The target is a putative transcriptional regulator from Gallaecimonas.

Target sequence: MKIKHHPAQALLVAHQAGDLPLATSAALAAHLAGCSYCQAVLAELEEEAAGAFEAQSLPVRQDDFDALLARLDQAPPAQPAPITLPSLSVNGESFVLPKALGGLVASVGSWRRLGSKVWSADLDLGDKKAKASFLYVDSHTRIPKHTHGGEEITLVLSGSLADEGGRYGEGDFLLKTPADEHQPYTQDSPCLCFTVLSAPLVFTGPLGRLANPLLRLFF

Starting binder sequence: MEKTLEELFFERMFKDPEYLAELFLQASDKQRDKLLKYIKKLKESYDETPILNEEDVRKRRMLRIMTRFFERAREFRKEVKKEAKKR

All structures and binding effects described here are computer predictions, not measurements.

Trial 1. The template, meaning the best binder so far, is initially the starting design. Its loop residue Pro50 rests on the target's Gly102, and Arg60 in helix 4 grazes the target's Ala29. What is the expected effect on binding of mutating proline 50 to asparagine and arginine 60 to isoleucine?

Result: Essentially none is expected, so the template stays. Asn50 reaches the target's Gly102 and Gly103, while Ile60 finds no lasting partner. The binder's Ile51 and Glu54 lose hydrogen bonds to the target backbone, which may offset any gain.

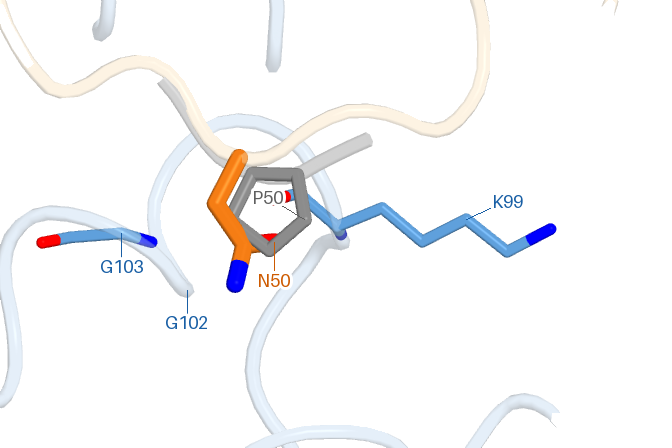
Proline 50 to asparagine near target Lys99, Gly102 and Gly103, with the old side chain gray, the new one orange and target residues blue. Only one of the repeated predictions is pictured each time, with dashes for its possible hydrogen bonds; the text follows the consensus of the predictions, so the two can differ.

Trial 2. The binder's Leu23, in helix 2, lies against the target's Val60 and Phe65. Is mutating leucine 23 to asparagine expected to increase affinity?

Result: No; little change is expected, and the template stands. Asn23 keeps Phe65 but leaves Val60. The binder's Leu8 and Leu20 now meet the target's Leu68 and Phe65, respectively, perhaps making up for the lost hydrophobic contact.

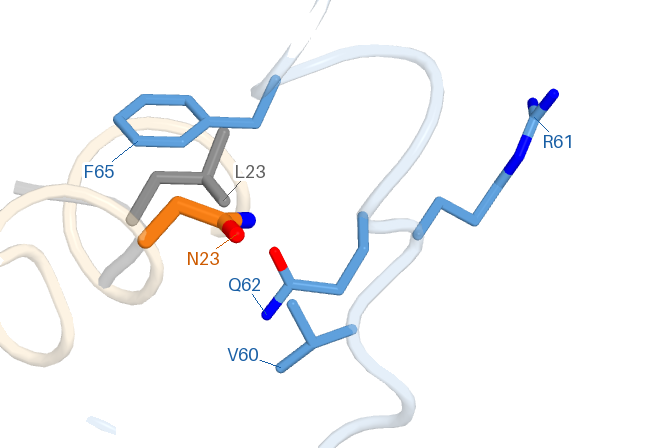
Leucine 23 to asparagine, with target Val60, Arg61, Gln62 and Phe65.

Trial 3. In helix 4, the binder's Arg61 leans on the target's Gln16 and hydrogen-bonds to its backbone. Should we expect arginine 61 to methionine to boost binding?

Result: Yes, a boost is predicted, and this design becomes the template. Met61 gives up the hydrogen bond but covers both His15 and Gln16 of the target, and the binder's Ile65 also reaches Gln16. A flexible, uncharged side chain probably fits this helical surface without the cost of stripping water from a charge.

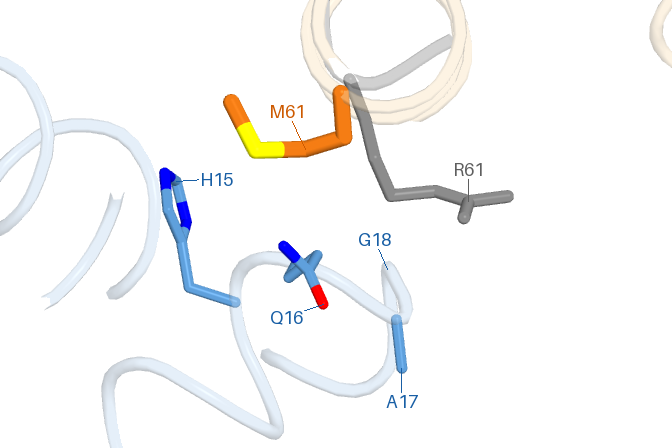
Arginine 61 to methionine, with target His15, Gln16, Ala17 and Gly18.

Trial 4. The binder's Arg12 and Arg64 form salt bridges with the target's Asp64 and Glu46, respectively, and its Pro17 touches the target's Phe53. If the template acquires arginine 12 to lysine, proline 17 to threonine and arginine 64 to aspartate, which way would binding move?

Result: Sharply downward, by prediction, so the mutations are dropped. The complex cannot be modelled reliably, leaving no new contacts to inspect. A negative charge facing Glu46 is a plausible cause, but the three mutations cannot be separated.

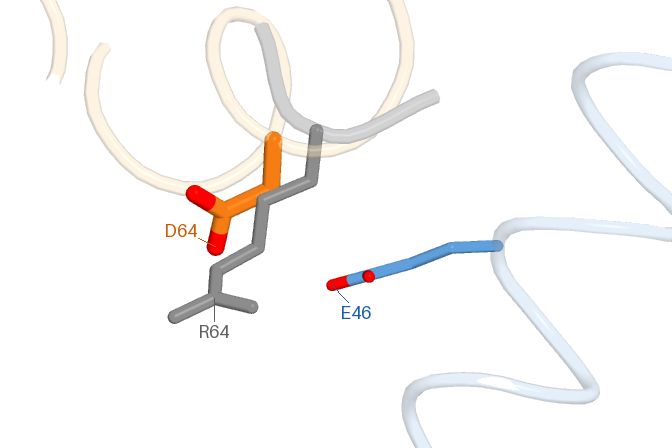
Arginine 64 to aspartate, with target Glu46.

Trial 5. The binder's Arg12, in helix 1, pairs with the target's Asp64. Its Leu25 in helix 2 has no regular partner, and its Ser45 in helix 3 only brushes the target's Gln79 and Pro80. What should arginine 12 to methionine, leucine 25 to lysine and serine 45 to tyrosine do to binding?

Result: They are expected to enhance it, and all three enter the template. Met12 trades the salt bridge for nonpolar contact with the target's Leu68. Lys25 hydrogen-bonds to the target backbone at Phe53, Glu54 and Gln56, where a helix ends and carbonyls are likely to be available. Tyr45 lies against Gln79 and Pro80, offering far more surface than serine. Any of these could contribute.

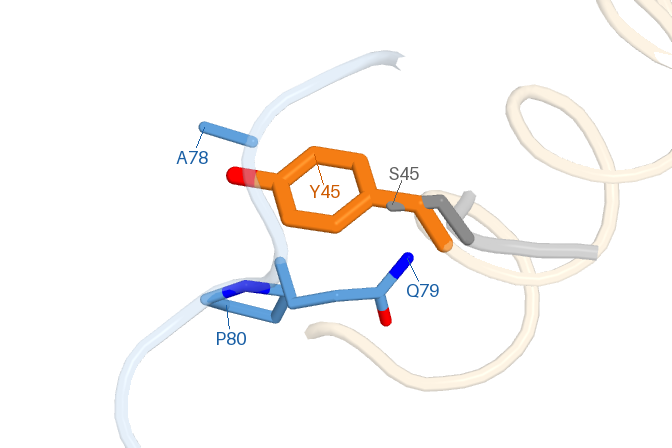
Serine 45 to tyrosine, with target Ala78, Gln79 and Pro80.

Trial 6. The binder's Glu22 touches the target's Ser57, Leu58 and Val60 and hydrogen-bonds to the Leu58 backbone. In binder helix 3, Leu35 meets the target's Leu72 and Glu48 pairs with the target's Lys99. Are glutamate 22 to aspartate, leucine 35 to methionine and glutamate 48 to glutamine expected to increase affinity?

Result: No; predicted affinity holds level, and the template is unchanged. The shorter Asp22 retains Ser57 and the hydrogen bond, and Met35 still meets Leu72, so both may be adequate substitutes. Gln48 loses the salt bridge, which apparently matters little here.

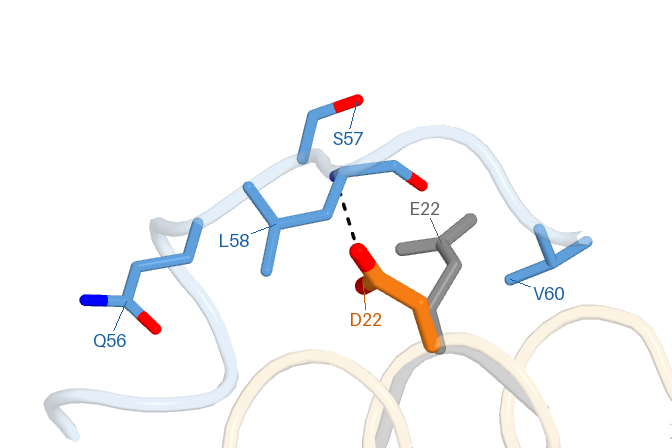
Glutamate 22 to aspartate, with target Gln56, Ser57, Leu58 and Val60.

Trial 7. Gln26, in binder helix 2, sits against the target's Val60. Should we expect glutamine 26 to arginine to boost binding?

Result: No, expect about the same binding; the mutation is not kept. Arg26 holds on to Val60 and adds a hydrogen bond to the backbone of the target's Leu58. That bond may be worth little more than the bonds to water it replaces.

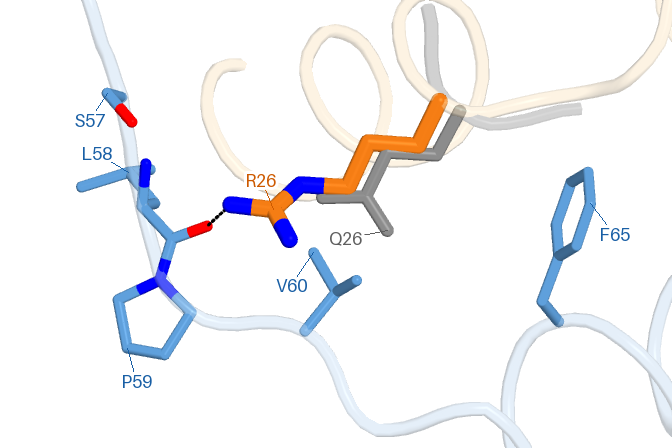
Glutamine 26 to arginine, with target Ser57, Leu58, Pro59, Val60 and Phe65.

Trial 8. The binder's Leu35 touches the target's Leu72, while its Arg64 lies along the target's Glu46 in a salt bridge. With leucine 35 to isoleucine and arginine 64 to serine, which way would binding move?

Result: Downward, most likely, so the template remains. Ile35 shifts to the target's Phe65 and Leu69, and Ser64 manages only a hydrogen bond to Glu46. Both designs that remove Arg64 have fared worse, suggesting that its charge and reach matter, although the branched isoleucine could share the blame.

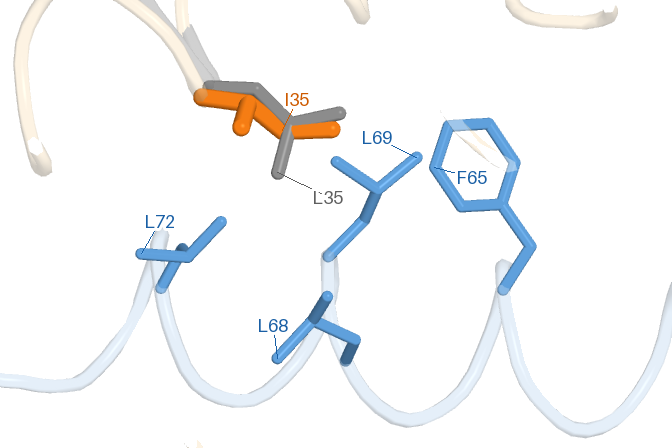
Leucine 35 to isoleucine, with target Phe65, Leu68, Leu69 and Leu72.

Trial 9. Leu5 in binder helix 1 rests on the target's Arg71 and Leu72, and Glu54 in binder helix 4 skims the target's Leu20 and Leu22. What is the expected effect of leucine 5 to alanine together with glutamate 54 to leucine?

Result: Enhanced binding is expected, and both mutations join the template. Ala5 keeps both partners despite its size, and Leu54 settles on Leu22. The binder's Leu35, Lys41 and Tyr45 also gain contact with the target's Phe65, Pro77 and Ala78, respectively. Replacing a charge beside target leucines with a hydrophobic group is an attractive explanation, though neither mutation is tested alone.

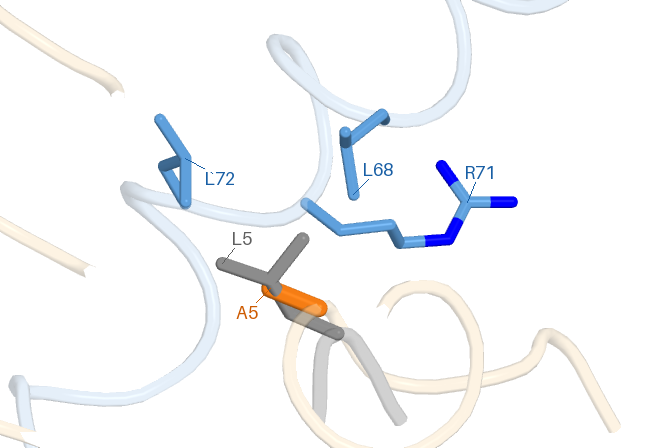
Leucine 5 to alanine, with target Leu68, Arg71 and Leu72.

Trial 10. The binder's Tyr19 lies on the target's Val60 and Asp64, hydrogen-bonding to Asp64 and the backbone of target Arg61. The binder's Leu23 touches the target's Val60 and Phe65. Are tyrosine 19 to glutamate and leucine 23 to asparagine expected to increase affinity?

Result: No; no real change is expected, and the template stays. Glu19 keeps only Val60, but Asn23 takes over the hydrogen bond to Arg61. The binder's Met12 and Leu20 also move onto Phe65, which may help cover for the missing ring.

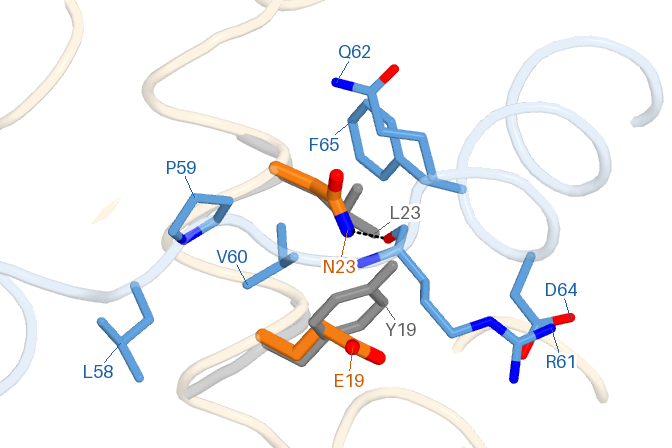
Tyrosine 19 to glutamate and leucine 23 to asparagine, with the target stretch from Leu58 to Gln62, plus Asp64 and Phe65.

Trial 11. In the present template, Leu23 contacts the target's Val60 and Phe65, while Gln26 just grazes the target's Leu58 and Val60. Should we expect a boost from leucine 23 to asparagine with glutamine 26 to arginine?

Result: No, expect binding to stay much as it is; neither is adopted. Asn23 keeps Phe65, and Arg26 meets Val60 and bonds to the Leu58 backbone. The binder's Tyr19 loses its hold on the target's Val60 and Arg61, so gains and losses may cancel.

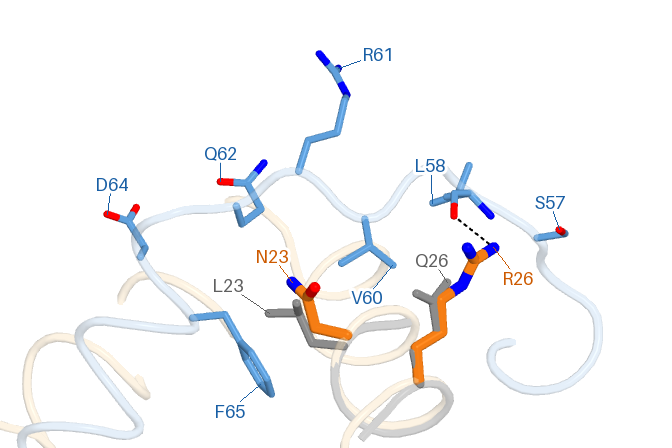
Leucine 23 to asparagine and glutamine 26 to arginine, with target residues including Leu58, Val60, Arg61 and Phe65.

Trial 12. Leu23 still sits on the target's Val60 and Phe65. If this template acquires leucine 23 to asparagine alone, which way would binding move?

Result: Probably nowhere; the prediction is flat and the template stands. Asn23 keeps both partners and hydrogen-bonds to the backbone of the target's Arg61, while the binder's Tyr19 loses its bonds to target Arg61 and Asp64. Asparagine seems to redistribute contacts along this stretch without strengthening the whole.

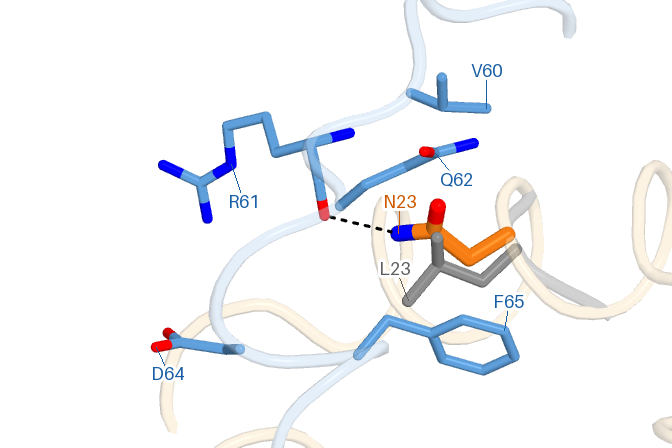
Leucine 23 to asparagine, with target Val60, Arg61, Gln62, Asp64 and Phe65.

Trial 13. The binder's Glu48 forms a salt bridge with the target's Lys99. What is the expected effect of glutamate 48 to glutamine by itself?

Result: It is expected to have almost no effect and is not retained. Gln48 makes only glancing contact with the target's Ile83 and Lys99. Since this mutation removes the charge while preserving size, it suggests that the salt bridge contributes little.

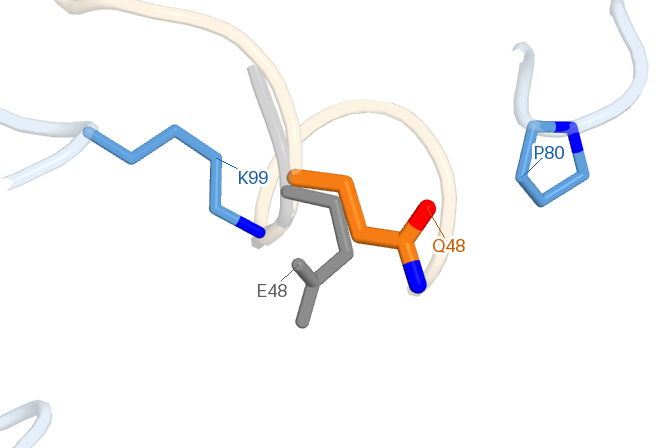
Glutamate 48 to glutamine, with target Pro80 and Lys99.

Trial 14. In binder helix 4, Leu54 rests on the target's Leu22 and Val57 on the target's Ser25. Are leucine 54 to phenylalanine and valine 57 to histidine expected to increase affinity?

Result: No; similar affinity is expected, so the template is kept. Phe54 spans the target's Pro21 and Leu22, and His57 keeps Ser25 while bonding to the backbone of target His15. However, the binder's Arg58 loses its hydrogen bond to target Gly18, and its Arg68 a salt bridge to target Glu46. The rings apparently fit, but at some cost elsewhere.

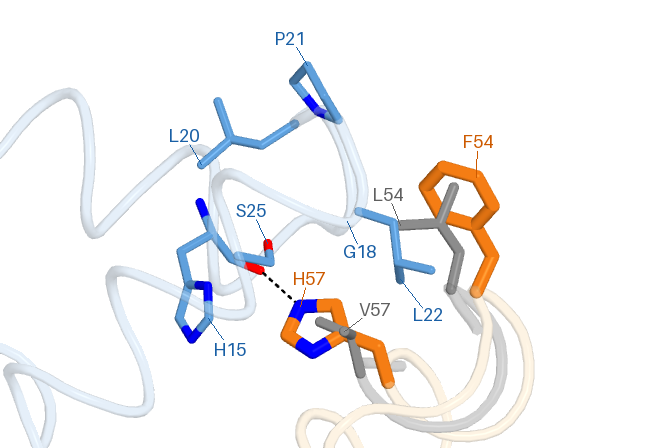
Valine 57 to histidine and leucine 54 to phenylalanine, with target residues including His15, Pro21, Leu22 and Ser25.

Trial 15. The binder's Tyr19 covers the target's Val60 and Asp64, with hydrogen bonds to Asp64 and the target's Arg61 backbone. The binder's Val57 touches the target's Ser25. Should we expect tyrosine 19 to arginine and valine 57 to threonine to boost binding?

Result: No, expect a decline; both are discarded. Arg19 forms a salt bridge with Asp64 but gives up the tyrosine's other contacts, and Thr57 scarcely reaches the target's His15 and Ser25. Unlike in trial 10, no Asn23 is present to replace the backbone bond. That may matter, as may the looser fit at position 57.

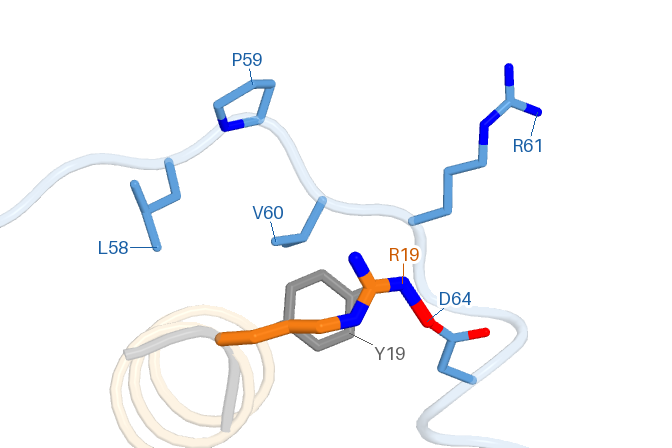
Tyrosine 19 to arginine, with target Leu58, Pro59, Val60, Arg61 and Asp64.

Trial 16. The binder's Lys3 hydrogen-bonds through its backbone to the target's Arg71. Its Glu44 has no consistent partner, and its Arg60 grazes the target's Ala29. With lysine 3 to tyrosine, glutamate 44 to threonine and arginine 60 to alanine, which way would binding move?

Result: It is predicted to stay about level, leaving the template in place. Tyr3 preserves the backbone bond, while Thr44 and Ala60 make no lasting contact. These side chains probably do little at the interface.

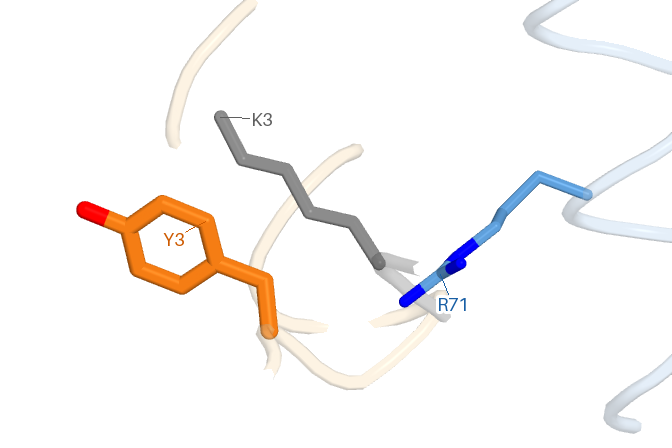
Lysine 3 to tyrosine near target Arg71, with the old binder overlaid on the new pose.

Trial 17. The binder's Glu48 pairs with the target's Lys99, and its Arg72, in helix 4, with the target's Glu47 and Glu54. What is the expected effect of glutamate 48 to tryptophan and arginine 72 to lysine?

Result: No appreciable effect is expected, and neither is kept. Trp48 exchanges the salt bridge for contact with the target's Pro80 and Ile83. Lys72 maintains the bridges to both glutamates, suggesting that either positive side chain serves.

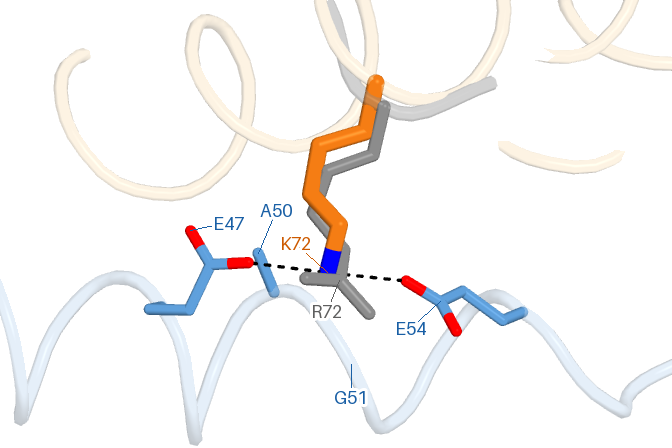
Arginine 72 to lysine, with target Glu47, Ala50, Gly51 and Glu54.

The best design overall comes from trial 9. It carries Ala5, Met12, Lys25, Tyr45, Leu54 and Met61, and is predicted to bind far better than the starting design, with a confidently modelled interface.

Final binder sequence: MEKTAEELFFEMMFKDPEYLAELFKQASDKQRDKLLKYIKKLKEYYDETPILNLEDVRKRMMLRIMTRFFERAREFRKEVKKEAKKR

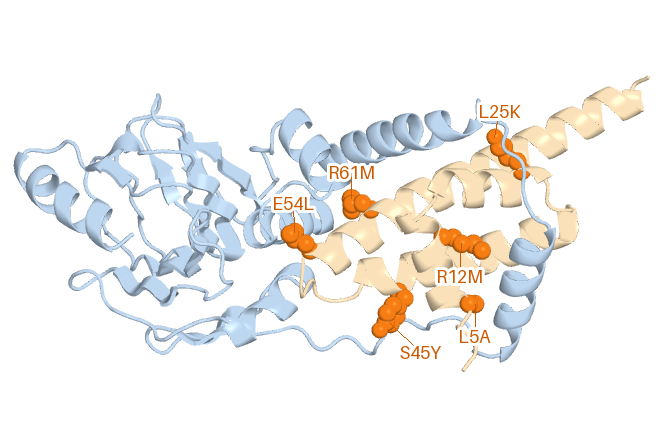
The whole final complex, with the target pale blue, the binder pale orange and side chains that differ from the start as orange spheres.

For this target, the predictions favor nonpolar coverage combined with well-placed positive charges. The binder's Pro17, Ala21, Met66 and Phe69 surround the target's Phe53, while its Ala5, Phe9, Leu23, Leu35 and Tyr38 cover the patch formed by target Phe65, Leu68, Leu69 and Leu72. Most of these positions are not varied, so their importance is inferred from contacts. Methionine at binder position 61, against target His15 and Gln16, is the only gain traced to a single mutation. In combination, the predictions also favor methionine at 12, lysine at 25 near the target backbone, tyrosine at 45 by target Pro80, and alanine at 5 with a hydrophobic residue at 54 facing target Leu22.

The target's Glu46, Glu47 and Glu54 appear to call for positive side chains at binder positions 64, 68 and 72. The predictions argue against a short or acidic residue at 64, and against replacing Tyr19 with nothing to take over its backbone bond, though both warnings rest on combined mutations. Binder positions 3, 23, 26, 44, 48 and 60 tolerate the substitutions tried, and extra contacts there bring no predicted gain.